# Antibody edits against a YtkA-like domain-containing protein

Target, a YtkA-like domain-containing protein: MARPMDVEITLMDGTKAFIPQDVFNRGNIPEKPEAVIGNAVKGSGSPVFRVNTSADMNGEWEFVVAQNILKFKVTYK

Starting antibody Fv, numbered sequentially along each chain: VH: QVQLVQSGAEVKKPGASVKVSCKAFGYTSKVNVTHWVRQAPGQGLEWVGWINLDGYLTNYAQKFQGRVTMTRDTSISTAYMELSRLRSDDTAVYYCARPERFLRGFAIWGQGTMVTVSS VL: DIQMTQSPSSVSASVGDRVTIACRASESVYNTLNWYQQRPGKAPQLLIYAATNLQSGVPSRFSGSGSGTDFTLTINSLQPEDFATYYCQQTSSRQLTFGGGTKLEIK

This is the structural model for those sequences.
């Protein structure tokens, strides 16, 4: 089972969003956020992420092109 | 509704520094990024940089790297831009602007601050 | 840096005309392209975000299209208050850039 975590991204315009943890647990196989995001930015993974405006996923949903991610922060719980 | 109010016009000599403030009213969103954009007389818009809510994440246009410093004081909802070693071609109106939501452009603009650099 | 080239640099048109303004990026900015209107003596105002989305409060005669490198702002049935300068802006890279602007003058 994947360790609970929040994955916060900062976009090129300085705004922030959150990638739901399920993105990093495909087929019940935990994946490291840096590998998933890194592959997407390099063009070998998903070209987009579905992100939420809130860490608890109670905000609004948008799709973000992976190349618009400036940095990300992982906080384990 | 959100409003950005900037400090008043400044006249400076070459080599001096200027610090422009941008105070937010009515803004309580977690999206708390302030951009700075300048416009020389009769010219287009030029992005200077941004500062994020955590106060330690900044991103400056390459042209201003080493001369610009962006800071904030969260207790008074104010962002600052300081430009040092001023030259006459730094004469411009300096705007602060904020996204309303991520990825949605700069929906909220201050009124602008005229900075004049002359000998 | 991503260069944003606007054309034309200026245009004269009459009330009621349809006007198109082009913006070309030197490399793909995907859909992270915004349009702003600036009336003389005023701060810019956001018109279009993410290439095609109309900002709240903006009249429906404005529309945006395009993706990747080629983008268009269209004003249907030009009004006197549309006399302004228009800027595109990309937010796809670490270095955010504006286009050089298009000044819309009324004949």
């Amino acid at each position: 089972m994947a360790r609970p975590m929040d994955v916060e991204i900062t976009l090129m315009d300085g705004t922030k969003a959150f990638i739901p943890q399920d993105v990093f647990n495909r087929g019940n196989i935990p994946e490291k956020p840096e590998a998933v995001i890194g592959n997407a930015v390099k063009g070998s993974g998903s070209p987009v992420f579905r992100v939420n405006t809130s860490a608890d996923m109670n905000g609004e949903w948008e799709f973000v092109v992976a190349q618009n991610i400036l940095k990300f922060k992982v906080t384990y719980k | 509704q959100v409003q950005l109010v900037q400090s008043g016009a400044e006249v400076k000599k070459p080599g001096a520094s200027v610090k422009v403030s941008c105070k937010a009213f009515g803004y309580t969103s977690k999206v708390n990024v302030t951009h700075w954009v300048r416009q020389a007389p009769g010219q287009g818009l030029e992005w200077v940089g941004w500062i994020n809510l955590d106060g330690y994440l900044t991103n400056y246009a390459q042209k201003f790297q080493g001369r610009v410093t962006m800071t904030r004081d969260t207790s008074i909802s104010t962002a600052y831009m300081e430009l040092s070693r001023l030259r006459s071609d730094d004469t411009a109106v300096y705007y602060c602007a904020r996204p309303e939501r991520f990825l949605r452009g700069f929906a909220i603009w201050g009124q602008g601050t005229m900075v004049t650099v002359s000998s | 840096d991503i260069q944003m080239t606007q054309s034309p640099s200026s245009v004269s048109a009459s009330v009621g005309d349809r006007v198109t303004i082009a913006c070309r990026a030197s490399e793909s900015v995907y859909n992270t392209l915004n349009w702003y209107q600036q009336r003389p003596g005023k701060a810019p105002q956001l018109l279009i975000y993410a290439a095609t989305n109309l900002q709240s409060g903006v009249p429906s005669r404005f529309s945006g299209s395009g993706s990747g490198t080629d983008f268009t702002l269209t004003i249907n049935s030009l009004q006197p208050e549309d006399f302004a300068t228009y800027y595109c802006q990309q937010t796809s890279s670490r270095q955010l850039t504006f286009g050089g602007g298009t000044k819309l003058e009324i004949k």

All structures and outcomes here are computed predictions, not measurements.

## Heavy E100L and light S92F

Problem: How do heavy E100L (CDR-H3) and light S92F (CDR-L3) affect the starting baseline?

Solution: The pair is computed to be strongly unfavorable. Heavy Glu100 has no stable target contact, and light Ser92 only grazes target Met12, Gln67 and Asn68. The variant cannot be placed reliably on the target, and these sparse contacts do not explain why.

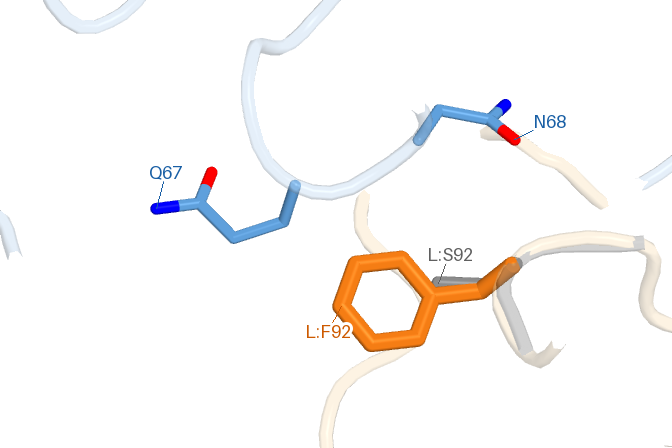
Light S92F overlaid on the baseline pose near target Gln67 and Asn68, with the old side chain gray, the new orange and target residues blue. Only one of the repeated predictions is pictured each time, with dashes for its possible hydrogen bonds; some don't hold up in repeat predictions, and the text doesn't count them.

## Heavy V33Q

Problem: What does heavy V33Q do in CDR-H1?

Solution: It is computed to be very unfavorable. Heavy Val33 rests against target Gly14 and Thr15, where a longer, polar glutamine may not fit. No convincing complex emerges.

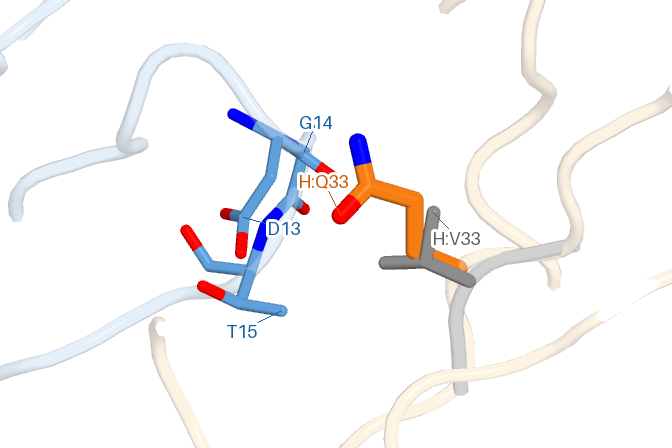
Heavy V33Q overlaid on the baseline pose beside target Asp13, Gly14 and Thr15.

## Heavy V33L and light R94L

Problem: How does heavy V33L fare with light R94L in CDR-L3?

Solution: The computed effect is strongly unfavorable, with an uncertain binding mode. Leucine might crowd target Gly14 and Thr15, or removing light Arg94 might disturb packing against target Leu70. Neither edit is isolated.

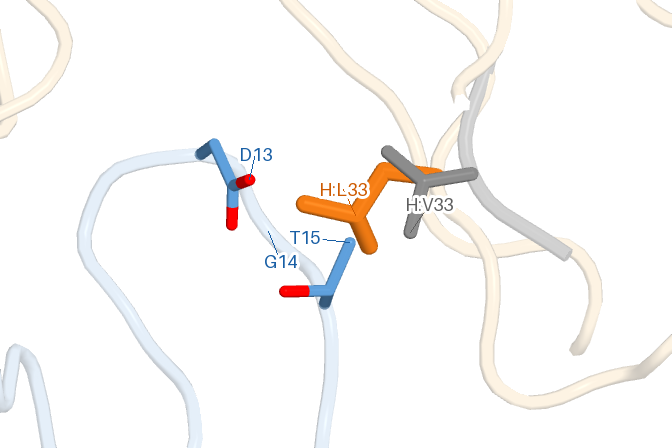
Heavy V33L superimposed on the baseline pose near target Asp13, Gly14 and Thr15.

## Light Y30N and S92A

Problem: What follows from light Y30N in CDR-L1 plus light S92A?

Solution: The variant is computed to be neutral, so the baseline stays. Light Tyr30 lies against target Val65 and Gln67, whereas asparagine only brushes Val65. Light Ala92 remains as peripheral as serine. New packing between heavy Leu103 and target Asn68 may offset the loss.

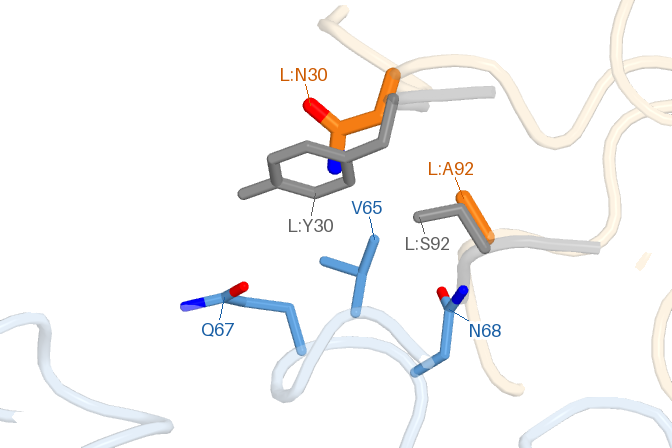
Light S92A and Y30N with target Val65, Gln67 and Asn68.

## Heavy R101S and light S92F

Problem: What happens when heavy R101S in CDR-H3 accompanies light S92F?

Solution: Together they are computed to be highly unfavorable. Serine cannot reproduce the salt bridges from heavy Arg101 to target Glu60 and Glu62, but without a dependable model of the complex, the cause remains open.

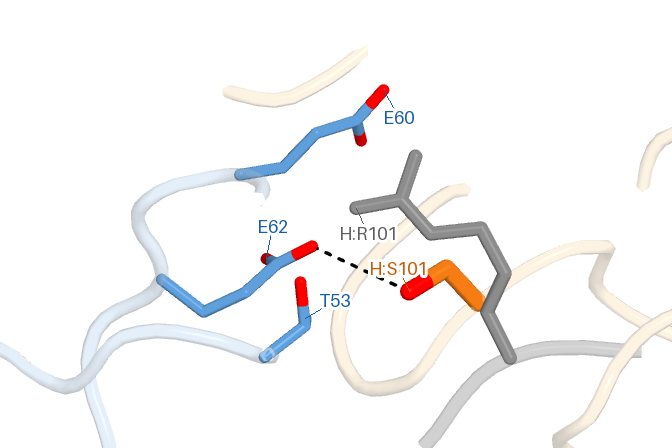
Heavy R101S with target Thr53, Glu60 and Glu62.

## Heavy V33I and R101H

Problem: How do heavy V33I and R101H compare with the baseline?

Solution: They are computed to be very unfavorable, leaving the docking unresolved. Isoleucine adds bulk beside target Gly14 and Thr15, while the shorter, mostly uncharged histidine is less suited to target Glu60 and Glu62. Either could contribute.

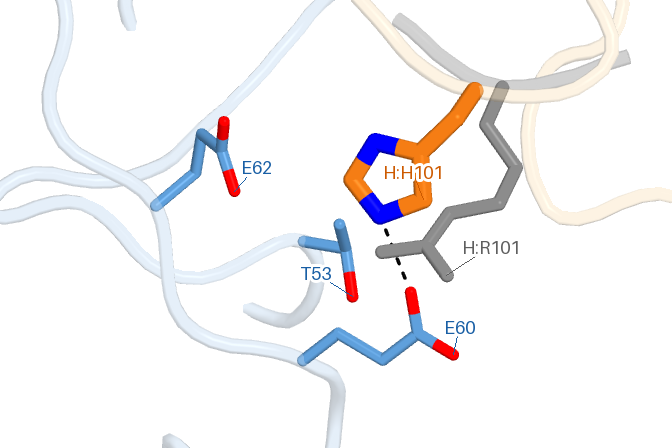
Heavy R101H with target Thr53, Glu60 and Glu62.

## Heavy F102I

Problem: What is the effect of heavy F102I in CDR-H3?

Solution: The edit is computed to be favorable and enters the baseline. Phenylalanine contacts target Leu11, Thr15, Ala17, Val51, Thr53, Glu62 and Val64, of which isoleucine keeps Leu11, Thr15 and Glu62. Heavy Leu103 gains packing against target Asp13 and Asn68, while heavy Asp54 loses its salt bridge to target Lys16. The smaller side chain may let the loop settle better against the target's strands.

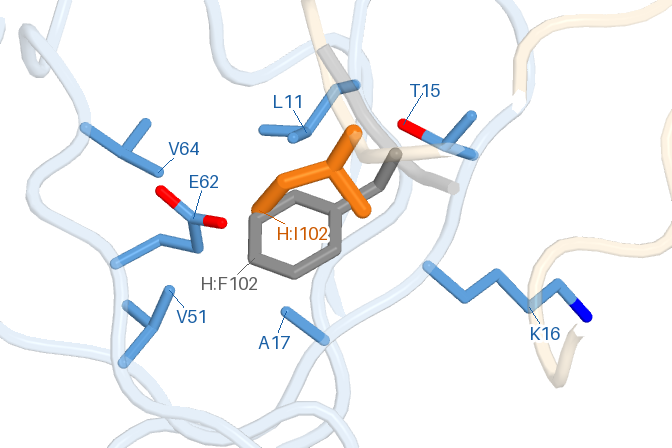
Heavy F102I among target Leu11, Thr15, Ala17, Val51, Glu62 and Val64.

## Heavy R101S

Problem: With heavy Ile102 in place, what does heavy R101S do alone?

Solution: Its computed effect is neutral, and arginine stays. Salt bridges to target Glu60 and Glu62 give way to glancing contacts, so they appear dispensable here, perhaps because heavy Arg104 also pairs with target Glu62.

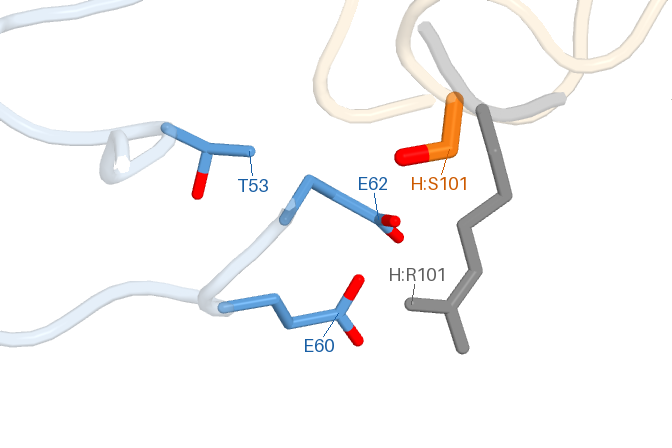
Heavy R101S beside target Thr53, Glu60 and Glu62.

## Heavy P99R

Problem: How does the design respond to heavy P99R in CDR-H3?

Solution: The response is computed to be strongly unfavorable, with no trustworthy placement. Heavy Pro99 sits against target Thr15. Arginine may crowd that spot or release a loop shape that proline restrains.

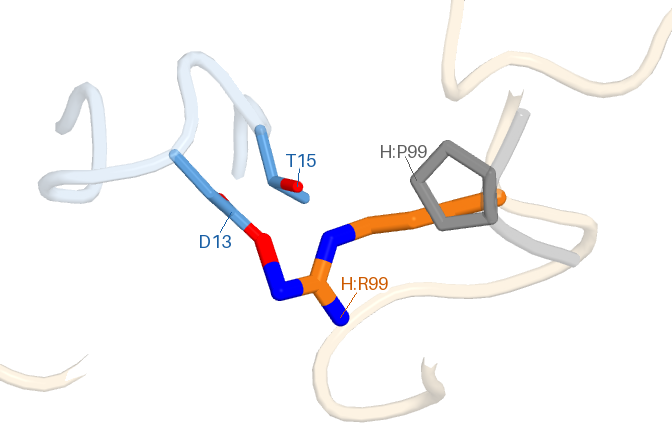
Heavy P99R with target Asp13 and Thr15.

## Heavy W50T and light N31I

Problem: What comes of heavy W50T (CDR-H2) with light N31I (CDR-L1)?

Solution: This pairing is computed to be highly unfavorable, and its docking is uncertain. Heavy Trp50 hydrogen-bonds to the backbone of target Met12 and covers Asp13, Gly14 and Leu70, whereas light Asn31 merely skims target Val65. Losing tryptophan is the likelier cause, though this variant cannot separate the edits.

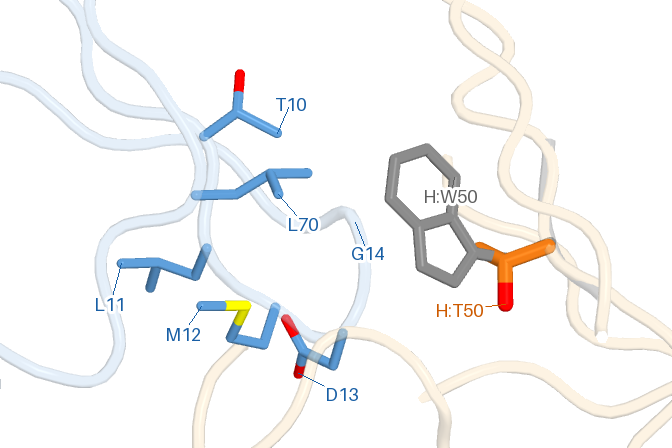
Heavy W50T overlaid on the baseline pose near target Met12, Asp13, Gly14 and Leu70.

## Light S92F

Problem: What does light S92F do by itself?

Solution: It is computed to be favorable and is carried forward. Serine's faint contacts become packing against target Val65 and the helical Gln67 and Asn68, suggesting that the ring fills available space. Heavy Trp50 and light Arg94 gain packing against target Met12, and light Leu96 against target Asp13. Heavy Val33 loses target Thr15, and heavy Leu103 loses its packing and backbone hydrogen bond with target Asp13.

The earlier pairs containing light S92F also had heavy Phe102, so their outcomes may reflect that background or the combination of edits.

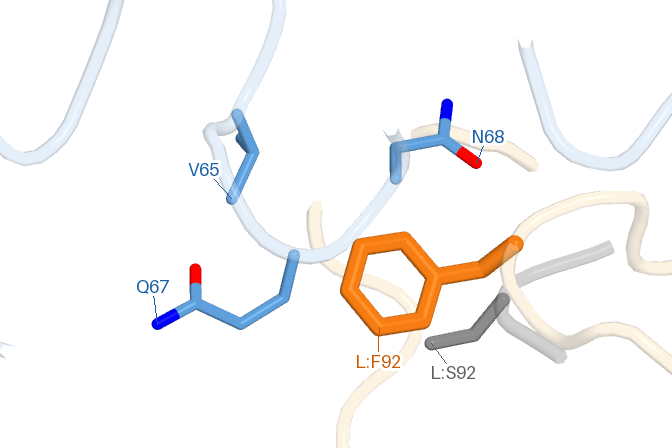
Light S92F with target Val65, Gln67 and Asn68.

## Heavy L103Y

Problem: How does heavy L103Y in CDR-H3 fare?

Solution: Tyrosine is computed to be very unfavorable. Heavy Leu103 makes a hydrophobic contact with target Leu11, where a larger ring with a polar tip may lack room. The variant finds no reliable bound arrangement.

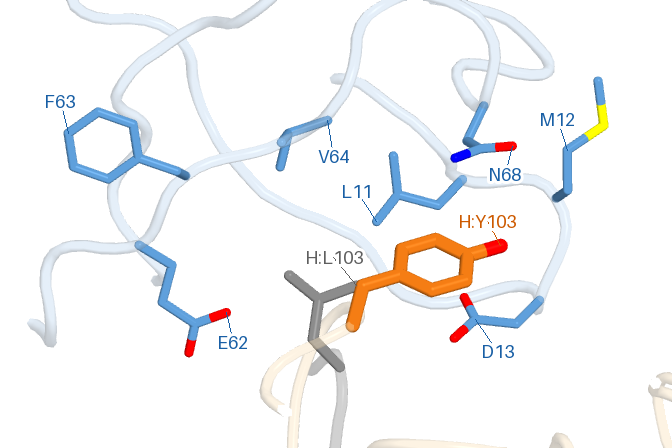
Heavy L103Y near target Leu11, Asp13, Val64 and Asn68.

## Heavy W50V

Problem: What happens with heavy W50V?

Solution: The computed result is strongly unfavorable, and the complex is poorly defined. Valine is hydrophobic, but its side chain cannot hydrogen-bond to the backbone of target Met12 and is probably too small to span Met12 through Gly14 and Leu70.

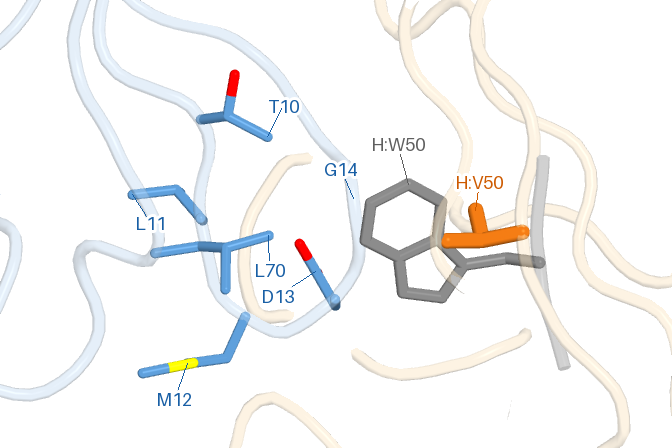
Heavy W50V with target Met12, Asp13, Gly14 and Leu70.

## Heavy W50K

Problem: What is the effect of heavy W50K?

Solution: Lysine, too, is computed to be strongly unfavorable, without a credible docking. It offers length and a hydrogen-bond donor, which suggests that the surface around target Met12 needs tryptophan's broad, rigid ring.

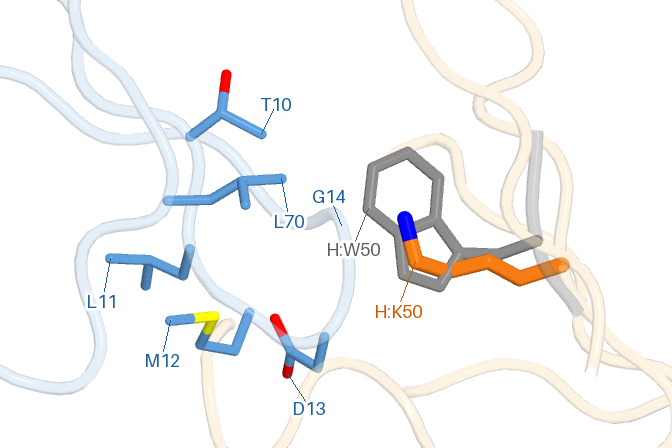
Heavy W50K beside target Met12, Asp13, Gly14 and Leu70.

## Heavy V31Q and light T32I

Problem: How do heavy V31Q (CDR-H1) and light T32I (CDR-L1) fare together?

Solution: They are computed to be favorable, and both join the baseline. Heavy Gln31 keeps valine's contact with target Thr15 and adds a hydrogen bond to the Lys16 backbone. Light Ile32 settles against target Asn68, which threonine only grazes. Elsewhere, heavy Ile102 gains target Ala17 and light Phe92 loses target Val65. Greater reach at either edited position could explain the benefit.

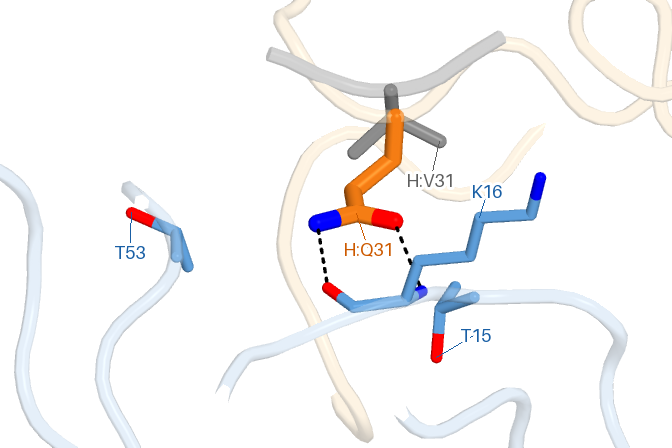
Heavy V31Q with target Thr15, Lys16 and Thr53.

## Heavy G55D and Y56G

Problem: What do heavy G55D and Y56G do in CDR-H2?

Solution: The pair is computed to be favorable and is kept. Heavy Asp55 forms a salt bridge with target Lys16, which glycine hardly reaches. Heavy position 56 has no lasting target contact before or after, and heavy Ile102 loses target Ala17. Charge pairing is a plausible cause, although the new glycine may also help the loop turn.

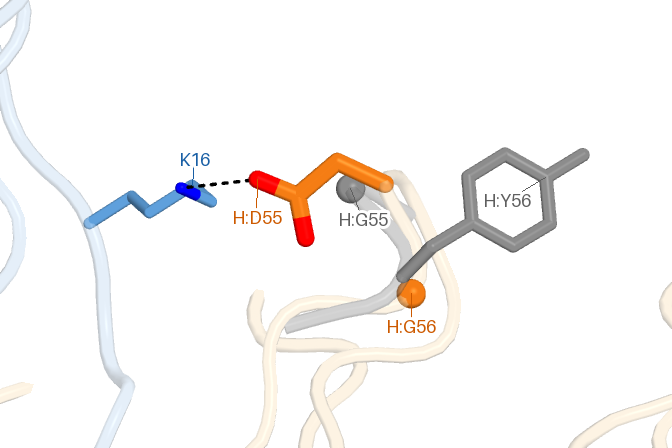
Heavy G55D and Y56G with target Lys16.

## What the predictions favor

The best design carries heavy V31Q, G55D, Y56G and F102I with light T32I and S92F, and is computed to be far more favorable than the start.

Its sequence: VH: QVQLVQSGAEVKKPGASVKVSCKAFGYTSKQNVTHWVRQAPGQGLEWVGWINLDDGLTNYAQKFQGRVTMTRDTSISTAYMELSRLRSDDTAVYYCARPERILRGFAIWGQGTMVTVSS VL: DIQMTQSPSSVSASVGDRVTIACRASESVYNILNWYQQRPGKAPQLLIYAATNLQSGVPSRFSGSGSGTDFTLTINSLQPEDFATYYCQQTFSRQLTFGGGTKLEIK

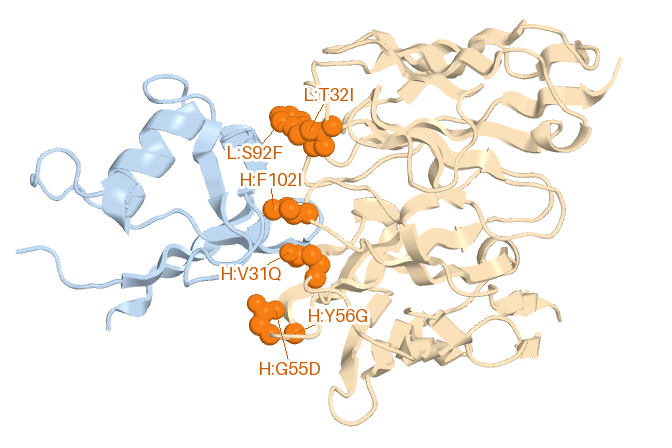
The final complex, with the target pale blue, the binder pale orange and side chains that differ from the start as orange spheres.

The predictions favor a binder that grips the target backbone from Met12 to Lys16. Heavy Trp50, His35, Asn52 and Gln31 hydrogen-bond to target Met12, Asp13, Gly14 and Lys16, respectively. Compact heavy Val33 and Pro99 sit alongside, and aliphatic heavy Ile102 and Leu103 cover target Leu11.

Around this core, the favored design places aromatic light Phe92 against target Gln67 and Asn68, light Ile32 against target Asn68, and acidic heavy Asp55 opposite target Lys16. Heavy Arg101 and Arg104 pair with target Glu60 and Glu62, though Arg101 appears replaceable by serine in the Ile102 background tested.

The predictions argue against replacing heavy Trp50, or introducing arginine at heavy 99 or tyrosine at heavy 103. Enlarging heavy Val33 also looks risky, although only glutamine is tested alone.